Nanobody variants against 6-carboxy-5,6,7,8-tetrahydropterin synthase

The target was 6-carboxy-5,6,7,8-tetrahydropterin synthase from Curtobacterium.

Target sequence: MKHSLTRSFRFEAAHVLPWHRGKCSRLHGHSYRLEVTITGPLDVNGIVTDFGEIRQIVDAHVVQVLDHTYLNDRFDNPTVELVASWVFETLEPHLRGLTSVRMWETADSSVAVHR

Starting nanobody, numbered sequentially along the chain: QVQLQESGGGLVQAGGSLTLSCAVSGLIFSDYKMGWFRQAPGKEREFVAAINVKTGSTYYTDSVKGRFTISRDNAKNTVFLQMNSLKPEDTAVYYCAAGLLFVKLPFSSGEAYNYWGQGTQVTVSS

The two are predicted to dock like this:
């Protein structure tokens, strides 16, 4: 039997998508929500992984890096899809059992990256 | 899973040559930049060479220009580092690294790379 754990994080960032035909072609910001899901069997202590460890890793490698930044300084084409891909790959070497990353740009629109 | 596996390290006399290989699995190779970094005992890891897998553009640190050549074989998902005219100062553990191309950090920056191999030892004797 496998269990999945999910933790949520938030960060504020701005971006521009110049090729876009809508308002995203102008500089704008989002309050991004990020969900990180770890899946695996229980260990000898009955947990998949420590929630505090997940928080520390995601804060250090993702939230502190992206929060209050202009995403186009770091990424050529910072769509929520590509940024989510970067988040997944940034976390994967540090989080055994990482199965998905989900990001929201708005309250009702999200993208998920699965391995 | 993403895996980077270096091979081809060893002991060689000064003036000699070695070819390092890095076999890559678990990613879409053409979406990545691939880099070689090295770390000598007691020193910080330093950039050696990188290649844009999509375009083939290459980048080298000054101390290896003209002696080292990075290349790739997209059919085999493999990156190579041909090291010629080796010097004792080239002695180090050599690491292969992969990072997404859309990340704007310089190819010479270790922060641009999310996946790292275990390293292979290169020792150049006098």
């Amino acid at each position: 039997m496998k269990h999945s754990l999910t933790r949520s994080f938030r960060f504020e960032a701005a971006h521009v998508l110049p090729w876009h035909r809508g308002k995203c072609s102008r500089l704008h910001g989002h309050s991004y929500r990020l969900e990180v899901t770890i899946t695996g069997p229980l260990d000898v202590n009955g947990i998949v992984t420590d929630f505090g460890e997940i928080r520390q890793i995601v804060d250090a490698h993702v939230v502190q890096v992206l929060d209050h930044t202009y995403l186009n300084d770091r990424f050529d084409n910072p769509t929520v899809e590509l940024v989510a891909s970067w988040v997944f790959e940034t976390l994967e070497p540090h989080l055994r059992g990482l199965t998905s990353v989900r990001m929201w740009e708005t309250a009702d629109s999200s993208v998920a990256v699965h391995r | 899973q993403v895996q980077l596996q270096e091979s081809g390290g060893g002991l060689v006399q000064a003036g000699g040559s070695l070819t390092l290989s890095c076999a890559v699995s678990g990613l879409i190779f053409s979406d990545y930049k691939m880099g070689w970094f090295r770390q000598a005992p007691g020193k910080e890891r330093e950039f050696v060479a990188a290649i844009n897998v999509k375009t083939g553009s290459t980048y080298y640190t000054d101390s290896v220009k003209g002696r080292f050549t990075i290349s790739r074989d997209n059919a085999k998902n493999t990156v190579f580092l041909q090291m010629n005219s080796l010097k004792p100062e080239d002695t180090a553990v050599y690491y292969c690294a992969a990072g997404l191309l859309f990340v704007k950090l310089p190819f010479s920056s270790g922060e641009a790379y999310n996946y790292w191999g275990q390293g292979t030892q290169v020792t150049v004797s006098s």

All structures and outcomes were computed predictions, and none was measured by experiment.

Variant 1. The edit N114H, in the binder's CDR3, gave a predicted loss relative to the starting design, which was the first parent. N114 had packed against E89 in a target helix. Histidine kept that contact and also reached the neighboring T90, so the contacts did not account for the loss. The rigid ring may have suited the helix surface less well than the small amide. The parent was retained.

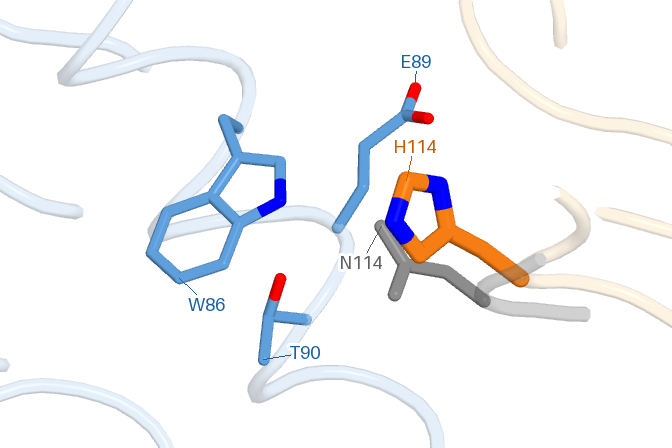
N114H near target W86, E89 and T90, with the old side chain in gray, the new one in orange and target residues in blue. Throughout, dashed lines are the polar contacts of just the one model drawn; the discussion ignores those that don't recur across predictions.

Variant 2. Y115F, at the next CDR3 position, ranked lower than the parent and was discarded. The tyrosine had lain against target E89, E92 and P93 and formed hydrogen bonds to target E92 and R115. Phenylalanine offers the same ring without the hydroxyl, so the loss of polar bonding to these charged residues was a plausible cause. The variant could not be placed on the target with confidence, which left its contacts unknown.

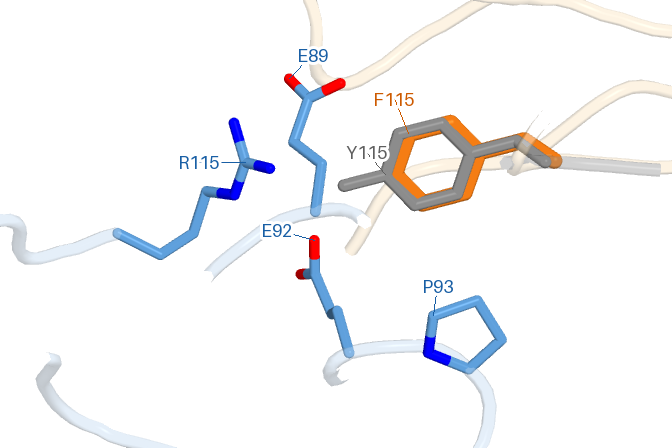
Y115F with target residues E89, E92, P93 and R115.

Variant 3. F102Y, also in CDR3, produced a better predicted binder. F102 had packed against target F75, L82 and W86, a hydrophobic patch where a loop meets a helix, while its backbone formed a hydrogen bond with that of target D76. Tyrosine kept the F75 and L82 packing and the backbone bond. It no longer packed against W86, but added hydrogen bonds to the target backbone at L82 and W86, and binder L100 gained packing on W86. The hydroxyl probably helped by anchoring the ring to polar groups within an otherwise nonpolar site. This variant became the parent.

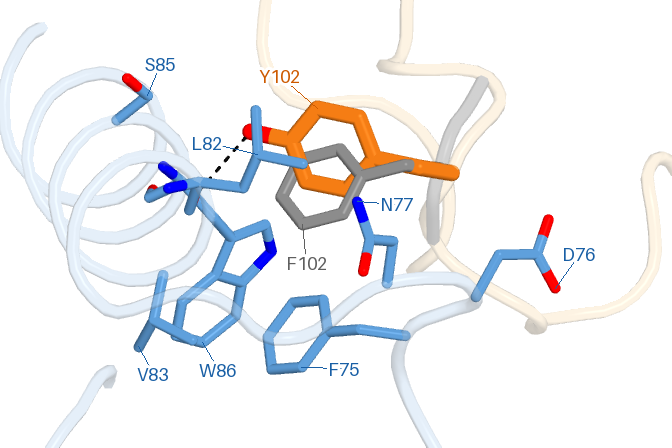
F102Y with target residues F75, D76, N77, L82, V83, S85 and W86.

Variant 4. With V103P in CDR3, the design ranked far lower. Valine had packed against target F75, and no reliable binding arrangement emerged for the proline variant. Position 103 lies between binder Y102 and K104, both of which formed backbone hydrogen bonds with the target loop. Proline restricts backbone geometry and may have prevented this stretch from adopting the shape needed for that pairing. Valine was kept.

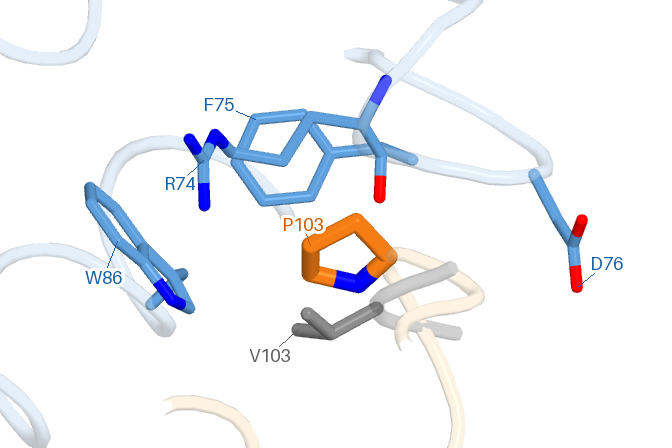
V103P laid onto the parent's pose, with target residues R74, F75, D76 and W86.

Variant 5. The CDR3 edit Y102R caused a large predicted loss. The tyrosine had combined packing on target F75 and L82 with hydrogen bonds to the backbone at D76, L82 and W86. The position of the arginine variant on the target was uncertain, so no new contacts could be assigned. Arginine can donate hydrogen bonds, but a flexible, charged side chain was probably a poor substitute for an aromatic ring in this hydrophobic site. The parent was unchanged.

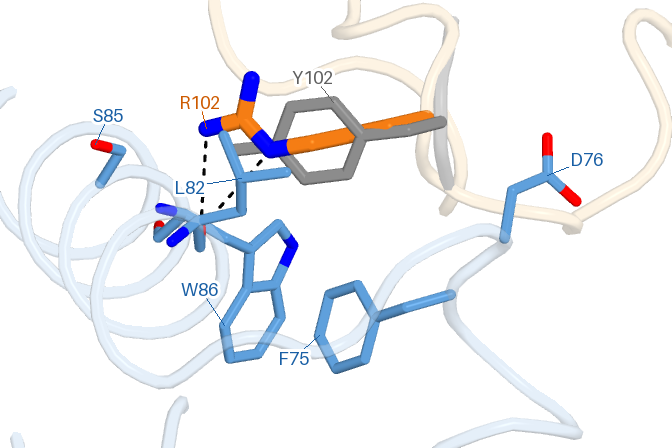
Y102R with target residues F75, D76, L82, S85 and W86.

Variant 6. L105Y made the nanobody a much poorer predicted binder and was dropped. This CDR3 leucine had only grazed target R74, yet its replacement left the complex without a dependable model. So slight a contact did not explain so large an effect. The leucine may have supported the conformation of CDR3 itself, in which case a bulkier, more polar residue could have disturbed the adjacent binding segment.

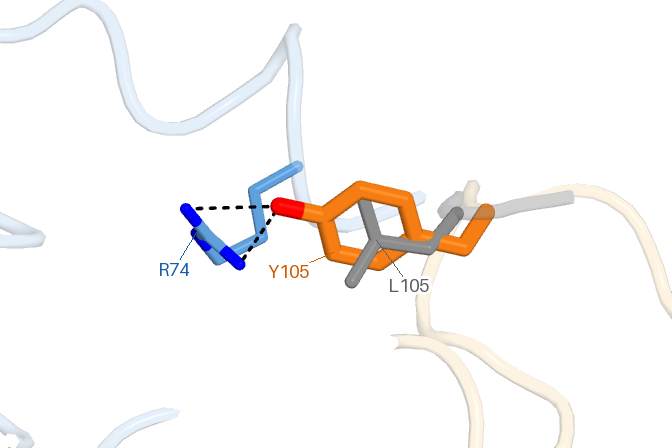
L105Y with target residue R74.

Variant 7. For K104Y in CDR3, the predicted loss was large. K104 had packed along target D73, R74, F75 and D76, where a helix gives way to a loop. It had also formed a hydrogen bond to the backbone of target N72 and paired its own backbone with that of R74. The tyrosine variant could not be positioned reliably. A slender, flexible chain with a positive tip probably suited this stretch of backbone carbonyls and acidic residues better than a broad, neutral ring. Lysine was retained.

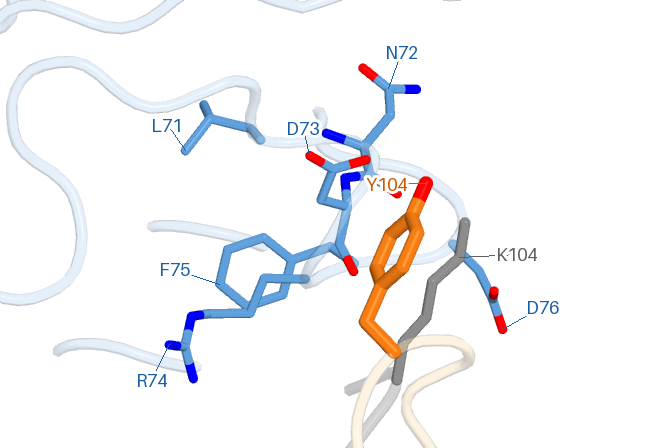
K104Y laid onto the parent's pose, with target residues L71, N72, D73, R74, F75 and D76.

Variant 8. L100W, another CDR3 edit, ranked far below the parent. Leucine had packed against target W86 and E89, and tryptophan kept these contacts while extending to S85. At the same time, binder Y102 lost its packing on target F75, its backbone pairing with D76 and its hydrogen bond to the L82 backbone. The larger ring system appeared to have pushed Y102 out of position, so that added contact at one residue came at the expense of a more important neighbor. The edit was not carried forward.

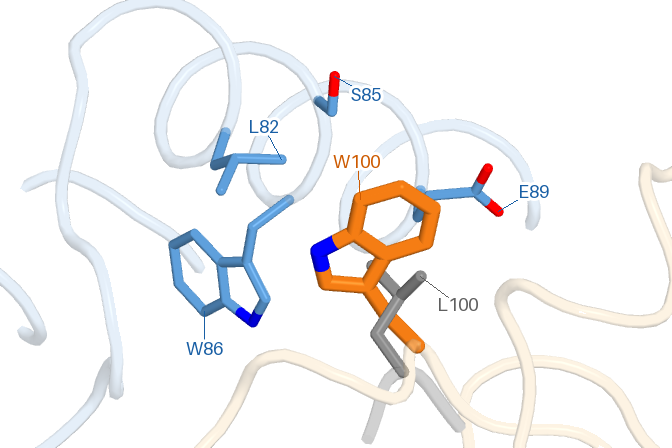
L100W with target residues L82, S85, W86 and E89.

Variant 9. K104F resulted in a much poorer predicted binder, and the parent stood. No trustworthy model of the complex was obtained to show what replaced the lysine's packing on target D73 through D76 or its hydrogen bonds to N72 and R74. Since aromatic rings fared badly here both with and without a hydroxyl, the hydroxyl was unlikely to have been the problem in variant 7. Ring bulk, loss of the charged amino group, or both could have been responsible.

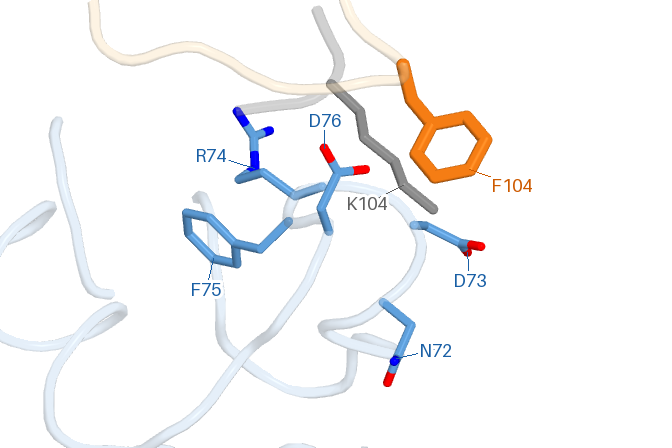
K104F laid onto the parent's pose, with target residues N72, D73, R74, F75 and D76.

Variant 10. Y115F, now applied to the parent carrying Y102, gave a predicted loss and was discarded. In this background the contacts could be compared directly. Phenylalanine preserved the tyrosine's packing against target E89 and P93, but the hydrogen bonds to target E92 and R115 disappeared. Together with variant 2, this suggested that the hydroxyl made a contribution that ring packing alone could not supply.

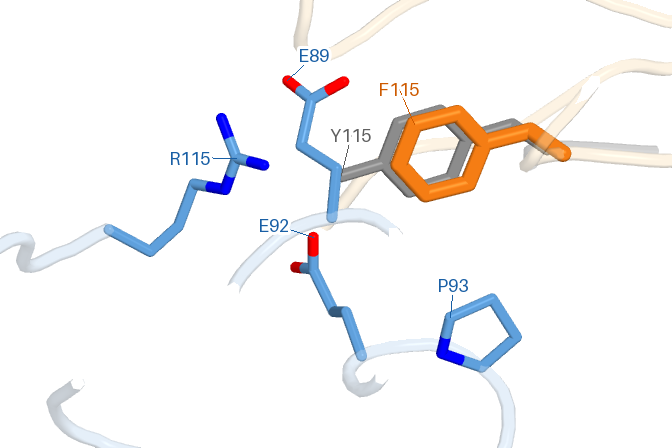
Y115F in the Y102 background, with target residues E89, E92, P93 and R115.

Variant 11. The CDR3 edit N114Q yielded a predicted gain. Asparagine had packed against target E89, whereas glutamine, longer by a methylene group, reached both E89 and T90. Histidine had touched the same residues in variant 1 and ranked lower, so contact with T90 was not a sufficient explanation. The flexible amide side chain may have settled against the helix more comfortably than a ring, although the two edits were made in different parents. Q114 was carried forward with Y102.

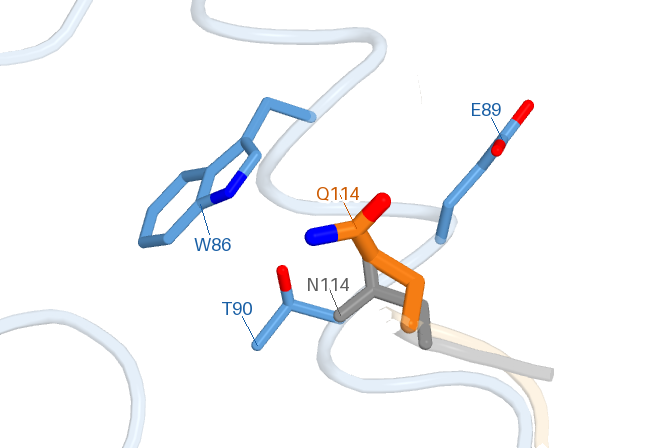
N114Q with target residues W86, E89 and T90.

Variant 12. Y32R, in CDR1, ranked higher than the parent. The tyrosine had formed a hydrogen bond to target E89, and arginine replaced it with a salt bridge to the same residue. Binder L100, Q114 and Y115 all packed against this glutamate, but none of them offered a countercharge. A positive side chain probably complemented the carboxylate better than a neutral hydroxyl had. The new parent contained R32, Y102 and Q114.

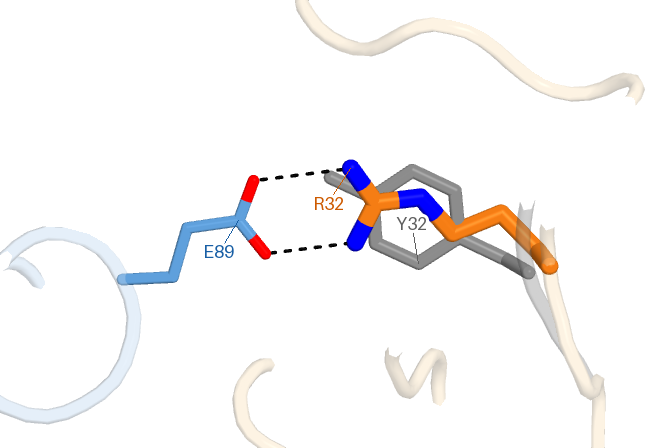
Y32R with target residue E89.

Variant 13. Introducing Q114G in CDR3 made a poorer predicted binder. The glutamine's packing on target E89 and T90 gave way to only marginal contact with E89 and P93. Binder K104 gained a salt bridge with target D76 elsewhere in the interface, but this did not offset the change. Removing the side chain probably left the helix less well covered, and glycine may also have loosened the loop. Glutamine was kept.

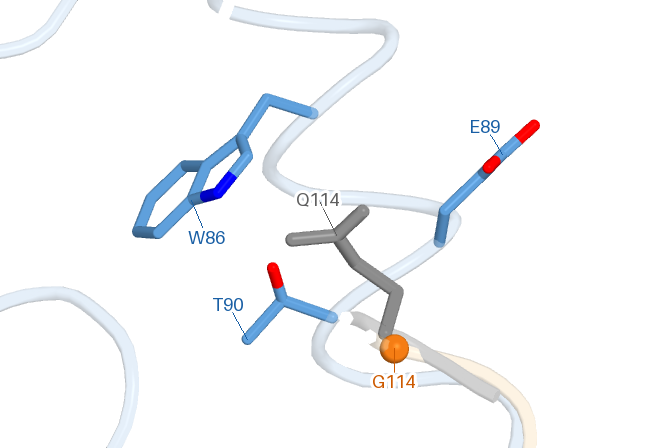
Q114G with target residues W86, E89 and T90.

Variant 14. The neighboring edit Y115G ranked lower. In this parent, the tyrosine had packed against target E89, E92 and P93 and formed a hydrogen bond to E92. Glycine made no persistent contact with the target. Binder Q114 picked up packing on target W86, which was evidently not enough to compensate. As with phenylalanine, the result was consistent with a preference for a side chain that both covered the helix and reached E92 with a polar group. The parent was retained.

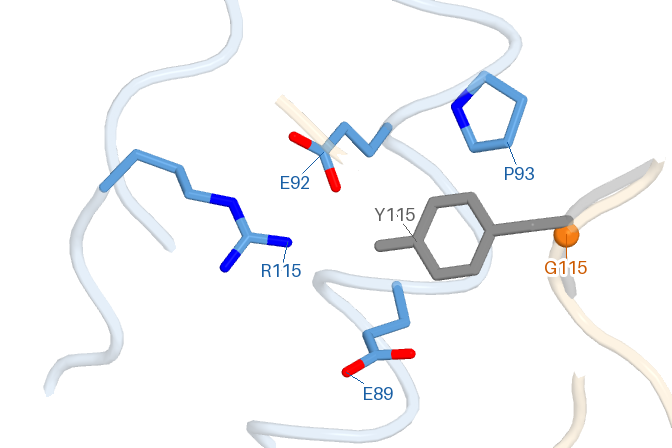
Y115G with target residues E89, E92, P93 and R115.

Variant 15. Y102I in CDR3 led to a large predicted loss and was not adopted. Isoleucine still packed against target F75 and L82 and kept the backbone pairing with D76, but the hydrogen bonds to the backbone at L82 and W86 were gone. Hydrophobic character alone therefore seemed insufficient. Because the edit removed the ring and the hydroxyl together, their contributions could not be separated here. Variants 3 and 5 also pointed to a preference for an aromatic ring with a polar tip.

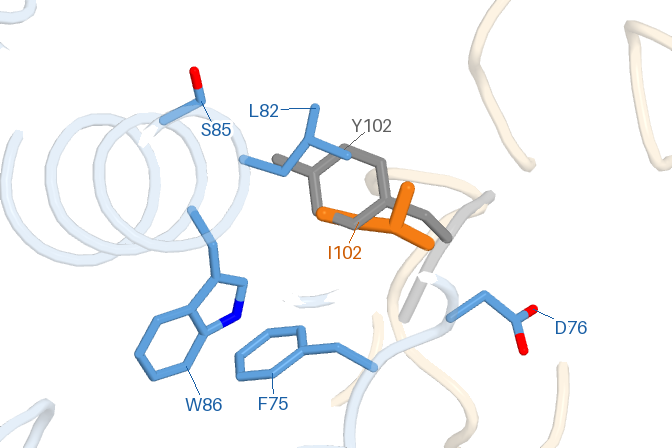
Y102I with target residues F75, D76, L82, S85 and W86.

The best design overall was variant 12, which carried Y32R, F102Y and N114Q. It ranked far higher than the starting nanobody, and its interface was predicted with confidence.

Final sequence: QVQLQESGGGLVQAGGSLTLSCAVSGLIFSDRKMGWFRQAPGKEREFVAAINVKTGSTYYTDSVKGRFTISRDNAKNTVFLQMNSLKPEDTAVYYCAAGLLYVKLPFSSGEAYQYWGQGTQVTVSS

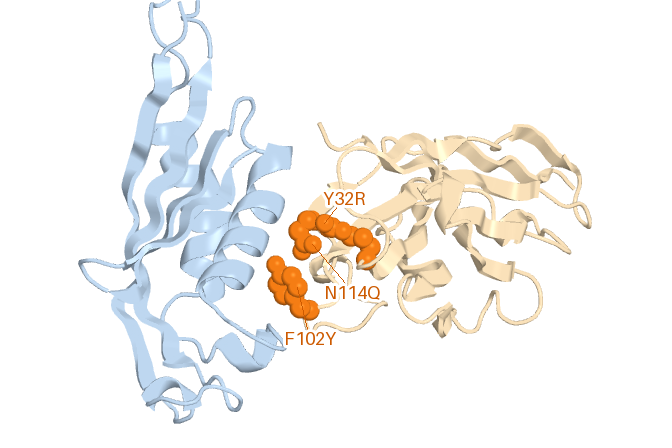
The final complex, with the target in pale blue, the binder in pale orange and the side chains that differ from the start as orange spheres.

The predictions favored a binder that engaged two adjoining regions of the target. The first comprised the stretch from N72 to D76 and the hydrophobic patch formed by F75, L82 and W86. Here the preferred binder residues were tyrosine at 102, for packing and hydrogen bonds to the target backbone, valine at 103 against F75 and W86, and lysine at 104 running along the target loop. The backbones of binder residues 102 and 104 paired with target D76 and R74, respectively. Leucine at 100 covered W86 and E89 while leaving room for the tyrosine.

The second region was the helix face bearing target E89, T90, E92 and P93. There the predictions favored a positive charge at binder position 32 to pair with E89, a flexible glutamine at 114 to lie against E89 and T90, and tyrosine at 115 to pack on the helix and form a hydrogen bond to E92.

The largest predicted losses all arose within binder residues 100 to 105, from tryptophan at 100, arginine or isoleucine at 102, proline at 103, aromatic rings at 104 and tyrosine at 105. Histidine or glycine at 114 and phenylalanine or glycine at 115 were also disfavored. Overall, the predictions favored preserving the shape of this CDR3 segment and matching the target's polar groups over adding bulk.